# Side-chain swaps in a minibinder against putidaredoxin

The target is putidaredoxin.

Target sequence: MANITWKMEDGSEISADVNDGLNLMEAATSNNVPNIEGECGGCLSCATCHVFVDQDWFAKTGEIDDIEDTMLDMTDVERRDNSRLSCQITASPELDGLILYVPEP

Starting binder: SIKRRLGHLVEKFYKVDPNRFHEVLLNPDVLPEVKELFAKIRGAKTKEEIKKHVEEKMEEIIEKLKKKGFSEENIEFAKEFEKKFLEEIEKQ

Nothing here is measured in a lab: every structure and every effect is a computed prediction.

## H8G, Y14R, F38R and R42V

The first candidate combines H8G, Y14R, F38R and R42V, a predicted loss against the starting baseline. Originally, binder H8 hydrogen-bonds to target D76, Y14 touches target S45, F38 covers target D73 and M74, and R42 forms a salt bridge with that D73. The candidate cannot be placed reliably, so the cost of each swap is unknown.

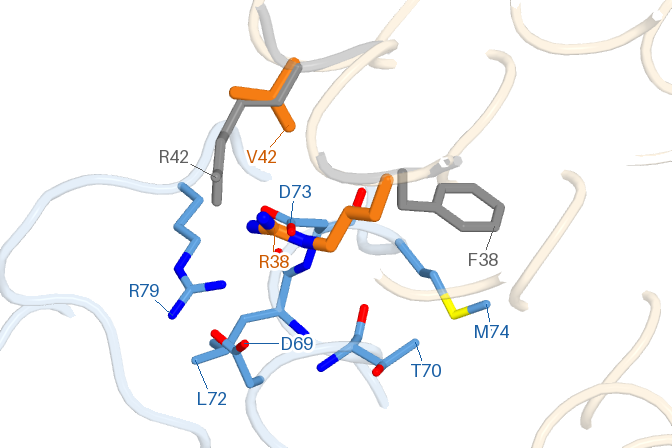
F38R and R42V laid onto the earlier pose near target D73, M74 and R79, with old side chains gray, new ones orange and target residues blue. The close-ups each come from a single predicted structure, whose polar contacts are dashed; the text counts only contacts that most of the models share.

## E11D, Y14I, F21Y and R42E

Together, E11D, Y14I, F21Y and R42E are expected to reduce affinity. In the baseline, binder E11 lies near target D76, Y14 meets target S45, and F21 meets target M74. No dependable pose emerges, though R42E plausibly turns attraction to target D73 into repulsion.

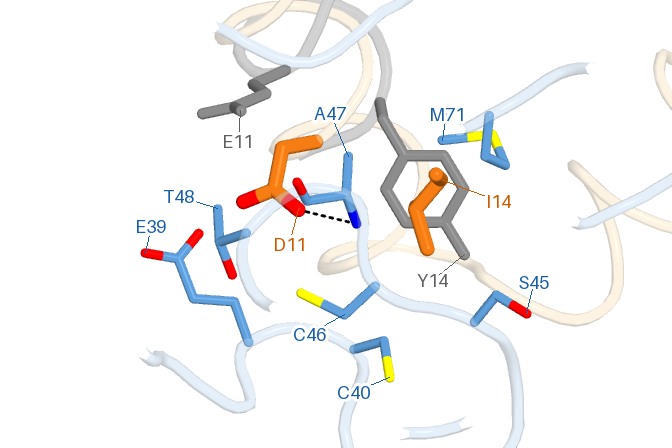
E11D and Y14I near target S45, C46 and A47.

## R4M, G7R and Y14M

R4M, G7R and Y14M leave predicted binding about the same, and none is kept. In the binder's first helix, M4 only grazes target D76, where R4 rested. Binder R7 reaches target M74 and T75, which glycine hardly touched, and position 14 moves from target S45 to M71. These changes may offset one another.

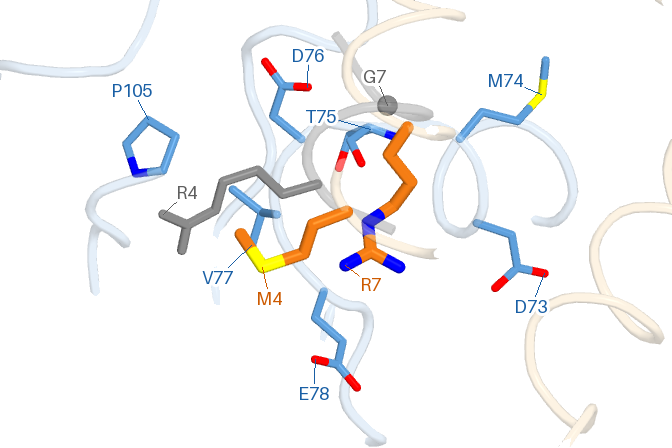
G7R and R4M beside target M74, T75 and D76.

## E11Q

E11Q brings a predicted gain and becomes the baseline. The binder's glutamate sat near the like charge of target D76, whereas the neutral glutamine rests against target A47. Relief of that repulsion is the likely benefit. Elsewhere, binder F38 picks up target T70 and binder F85 picks up target M74, while binder L26 leaves target M71.

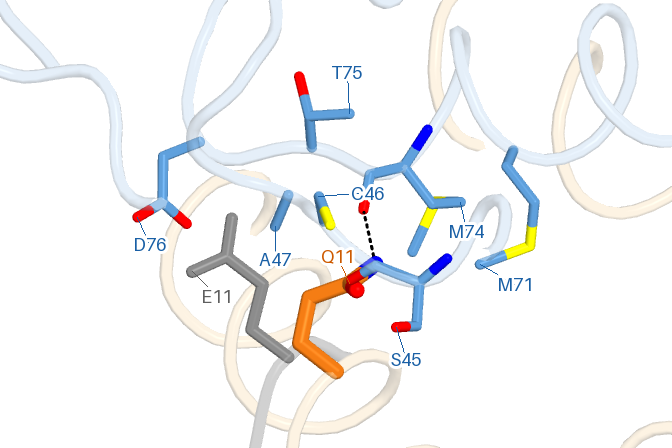
E11Q with target A47 and D76.

## G7A, L26T and V34M

G7A, L26T and V34M are predicted to improve binding, and all three carry forward. Binder A7 settles against target T75, and position 26 moves from target I67 to T70. Where binder V34 only brushed target T70, the longer M34 reaches target M74.

The pose also shifts: binder R4 gains target N35, E37 and T48, while binder K35 loses its salt bridge to target D66. Better nonpolar packing may explain the gain, but no single swap can claim it.

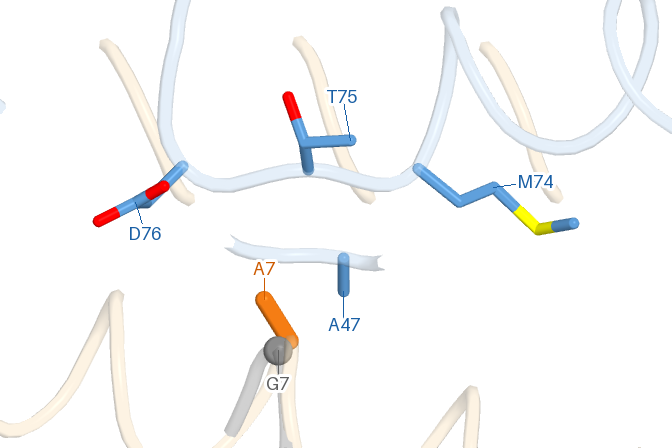
G7A near target M74 and T75, with the old binder laid onto the new pose.

## V10M, Q11H, Y14V and R42Q

A large predicted loss follows V10M, Q11H, Y14V and R42Q. In the baseline, binder V10 touches target M74, Q11 lies along target S45 to A47, and Y14 covers target I67 and M71. Binder R42 now hydrogen-bonds to the backbone of target D73 and T75. With no trustworthy pose for the candidate, the cause stays unresolved.

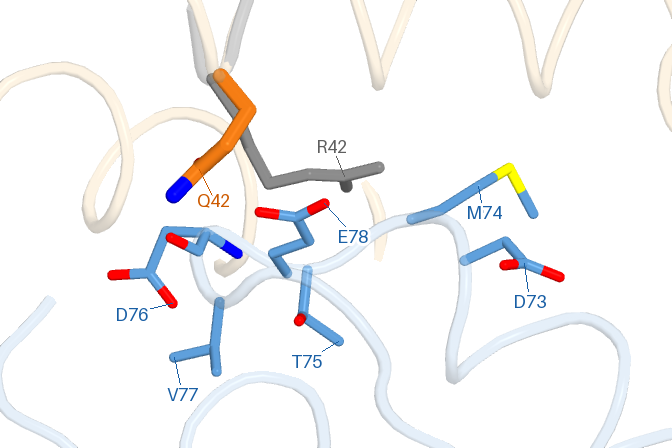
R42Q laid onto the earlier pose beside target D73 through E78.

## R42E

On its own, R42E is expected to reduce affinity sharply. Binder R42 donates hydrogen bonds to the target backbone and lies along target D76, V77 and E78. The candidate has no reliable placement, but glutamate cannot donate those bonds and is probably repelled by this acidic stretch.

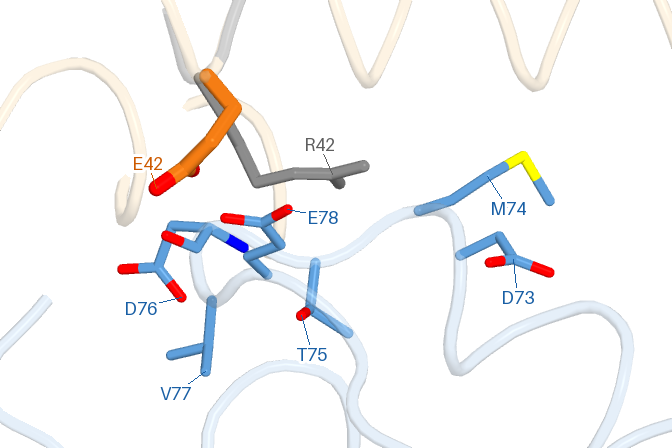
R42E laid onto the earlier pose near target D73, T75, D76 and E78.

## Q11T

Predicted affinity is essentially unchanged by Q11T, so the baseline keeps Q11. Threonine trades packing along target S45 to A47 for a hydrogen bond to the A47 backbone. Binder H8 also gains a hydrogen bond to target E39, but binder Y14 loses target M71, and the exchange appears even.

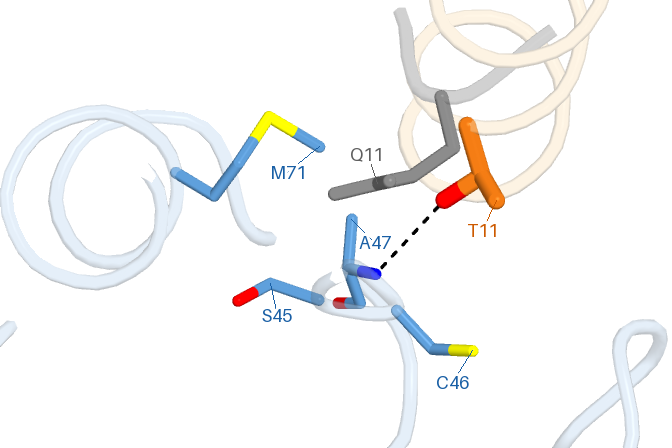
Q11T beside target S45, C46 and A47.

## R4H

R4H is predicted to impair binding. Binder R4 forms salt bridges with target E37 and D76 and a hydrogen bond to the backbone of target N35. Histidine still touches target T48 and hydrogen-bonds to both acids, but the salt bridges and the backbone bond are gone. A long, positively charged side chain seems to suit this site better than a shorter, mostly neutral one.

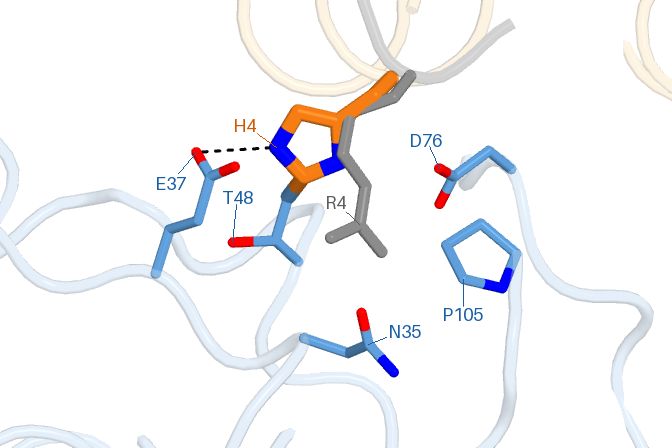
R4H among target N35, E37, T48 and D76.

## H8A, Q11T, H22R and L65M

The candidate with H8A, Q11T, H22R and L65M is expected to enhance affinity and becomes the baseline. Binder A8 gives up histidine's hydrogen bond to target S45, and T11 again bonds to the backbone of target A47. Binder H22 had no steady partner, but R22 forms a salt bridge with target D66 and leans on target I67. Binder position 65 makes no lasting target contact either way.

The new salt bridge is a plausible contributor, since Q11T alone made little difference, but H22R is not tested separately.

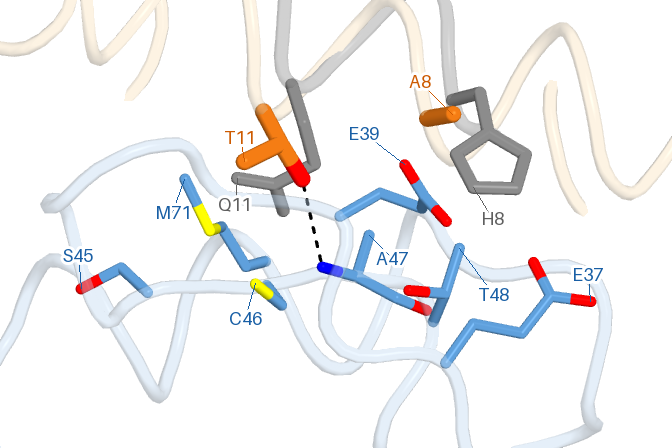
Q11T and H8A near target S45, A47 and T48.

## T11M, K15F and T26S

T11M, K15F and T26S amount to a predicted loss. Binder M11 contacts target C46, A47 and M71 but forfeits threonine's backbone hydrogen bond. Position 15 moves from target C40 to G42 and C43, and binder S26 hydrogen-bonds to target T70 instead of packing there. Binder R42 also loses its bond to the backbone of target D73. The added packing perhaps fails to repay the lost backbone bonds.

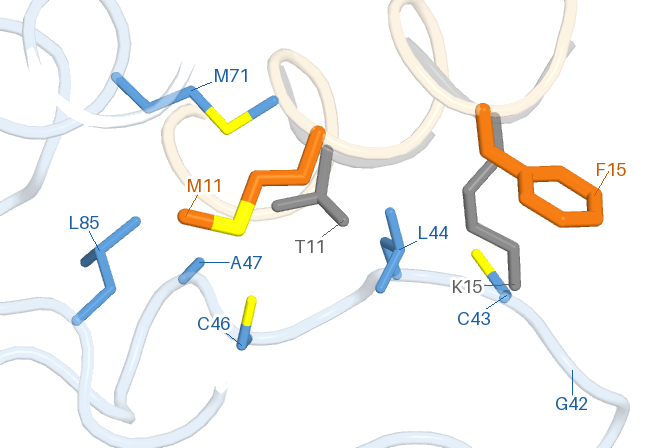
T11M and K15F with target G42, C43, A47 and M71.

## F38I

F38I is expected to reduce affinity. Both binder side chains rest on target M74, and the contact that disappears is elsewhere, between binder K15 and target C40. The contacts do not explain this well, although a flat aromatic ring may fit methionine better than branched isoleucine does.

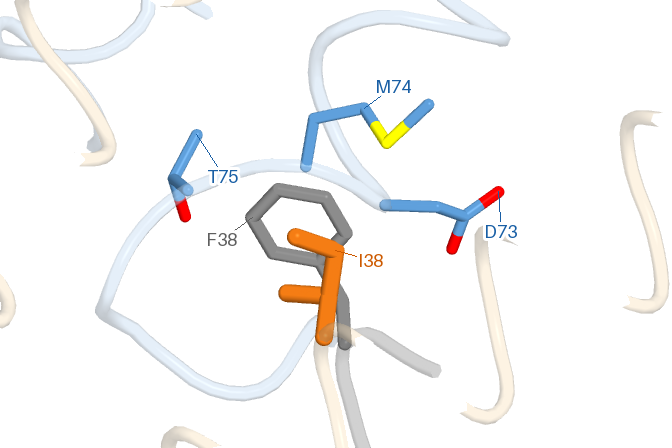
F38I next to target M74.

## Y14W, R22H and R42K

Y14W, R22H and R42K are predicted to impair binding severely, and no credible pose results. R22H presumably removes the salt bridge to target D66, while tryptophan may crowd target I67 and M71, where binder Y14 sat. Lysine keeps the charge of binder R42 but lacks the forked head that bonds to the target backbone. Any of these could contribute.

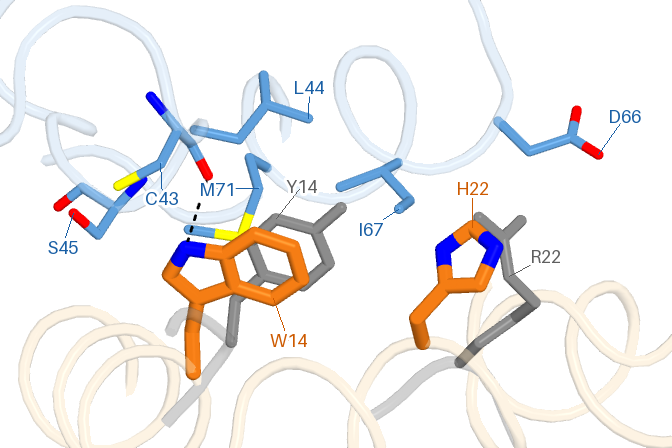
Y14W and R22H near target D66, I67 and M71.

## M34D

The single swap M34D gives a large predicted loss. Binder M34 lay against target M74, whereas aspartate finds no steady partner. The pose shifts, taking binder A7 off target T75 and binder Y14 off target M71. A short, charged side chain probably disrupts the nonpolar cluster around target M74.

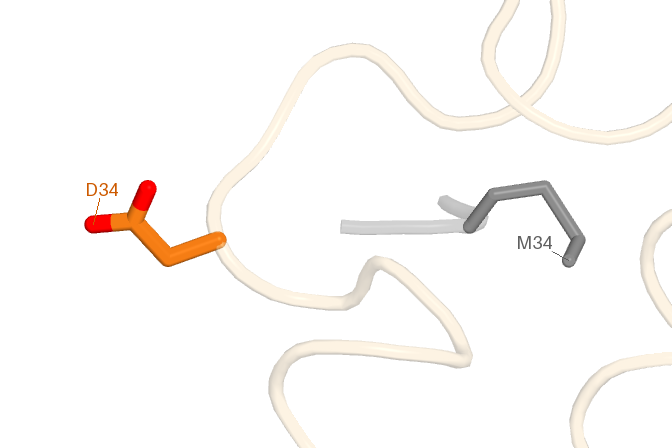
M34D, with the old binder laid onto the new pose and no target residue close enough to draw.

## K15F, F21Y and L31F

With K15F, F21Y and L31F, expected affinity falls steeply. In the baseline, binder K15 touches target C40, F21 sits on target I67 and M71, and L31 meets target T70. An added hydroxyl or a bulkier ring may fit poorly against that target helix, but the candidate's placement is too uncertain to tell.

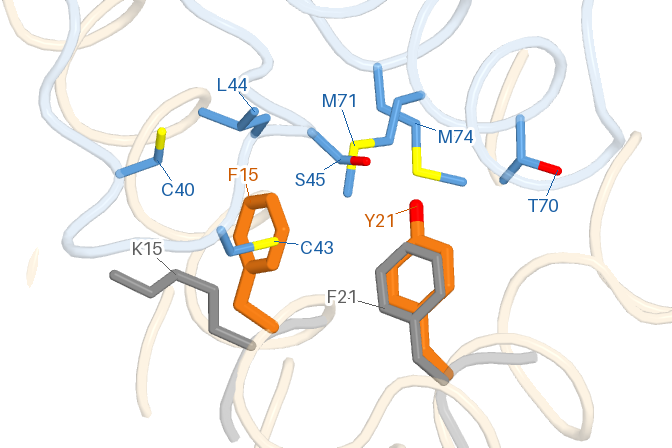
F21Y and K15F laid onto the earlier pose near target C40, T70 and M71.

## K15L, M34V and R42F

K15L, M34V and R42F produce a large predicted loss. Binder position 15 loses target C40, and V34 only skims target M74. Binder F42 abandons arginine's backbone bonds and merely brushes target S45. In the shifted pose, binder R4 also loses its salt bridge to target E37, so several anchors weaken at once.

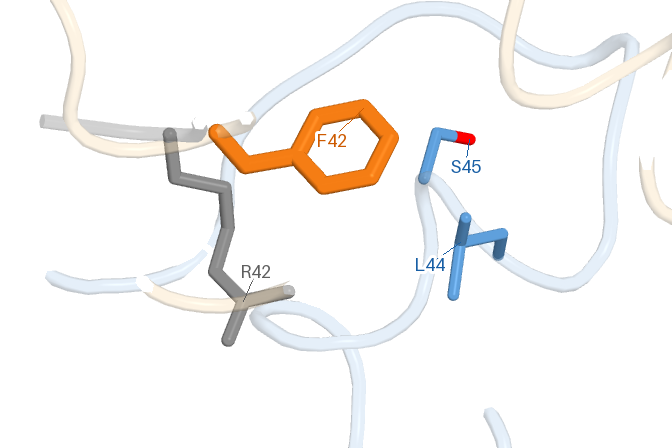
R42F near target L44 and S45, with the old binder laid onto the new pose.

## R4Y, V10L and F21W

R4Y, V10L and F21W are expected to reduce affinity greatly. There is no reliable pose to inspect. Tyrosine cannot replace the salt bridges from binder R4 to target E37 and D76, and the larger L10 and W21 may overfill their sites against target M74, I67 and M71.

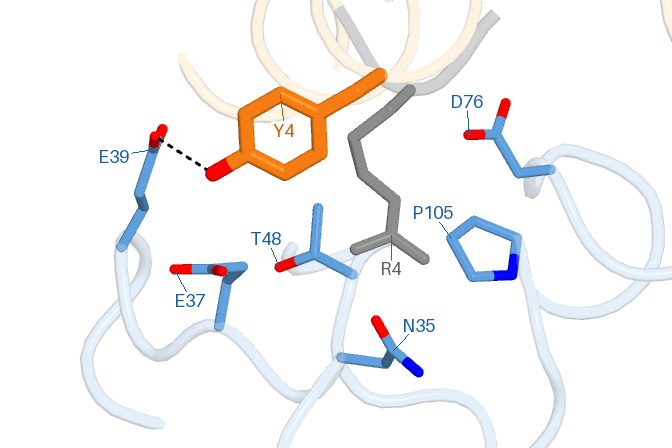
R4Y near target E37, T48 and D76.

## A7G

A7G makes no appreciable difference to predicted binding, and the baseline retains A7. The binder's alanine touches target A47 and T75, while glycine only grazes target A47 and M74. The methyl group appears dispensable in this setting.

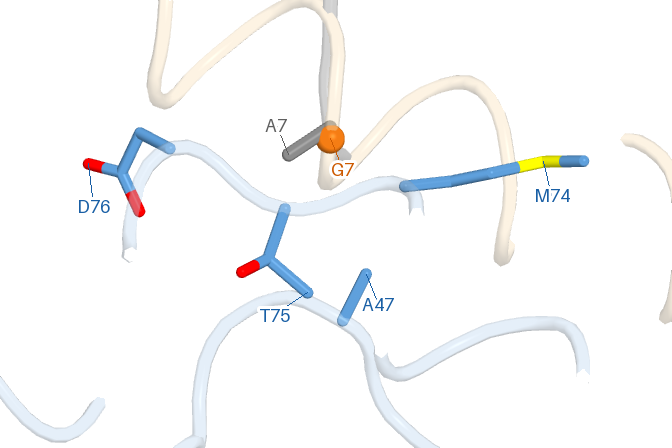
A7G beside target A47, M74 and T75.

## The resulting design

The best design is the baseline set by H8A, Q11T, H22R and L65M. Relative to the start it carries G7A, H8A, E11T, H22R, L26T, V34M and L65M, a large predicted gain with a confidently modelled interface.

Final binder: SIKRRLAALVTKFYKVDPNRFREVLTNPDVLPEMKELFAKIRGAKTKEEIKKHVEEKMEEIIEKMKKKGFSEENIEFAKEFEKKFLEEIEKQ

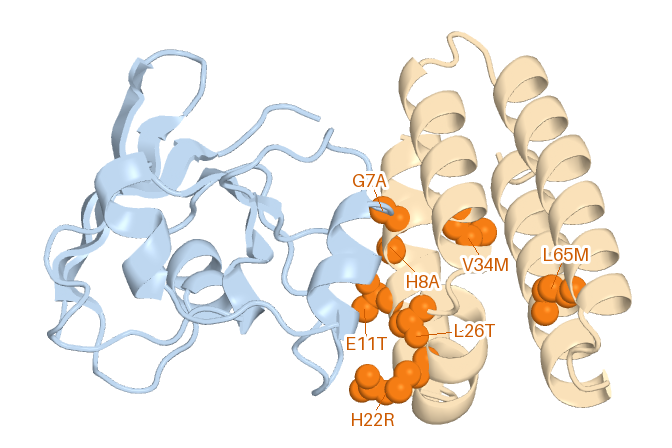
The whole final complex, with the target pale blue, the binder pale orange and side chains that differ from the start as orange spheres.

## What putidaredoxin wants from a binder

The predictions favor arginines facing the target's acidic patches. Binder R42 bonds to the backbone of target D73 and T75, and binder R4 bridges target E37 and D76; single swaps support both. Binder R22 pairs with target D66, though its support comes only from combined swaps.

They also favor nonpolar cover for target M74, supplied by binder V10, L25, M34 and F38, with direct support for methionine over aspartate at 34 and phenylalanine over isoleucine at 38. Binder Y14 and F21 lay aromatic rings on target I67 and M71. Binder position 11 suits a neutral polar side chain, glutamine or threonine, beside target A47, and position 7 accepts alanine or glycine.

The predictions disfavor acids at binder positions 11, 34 and 42, and histidine in place of R4. Every candidate that replaces binder R42 or enlarges V10 or F21 is a predicted loss, although among those swaps only R42E is tested alone.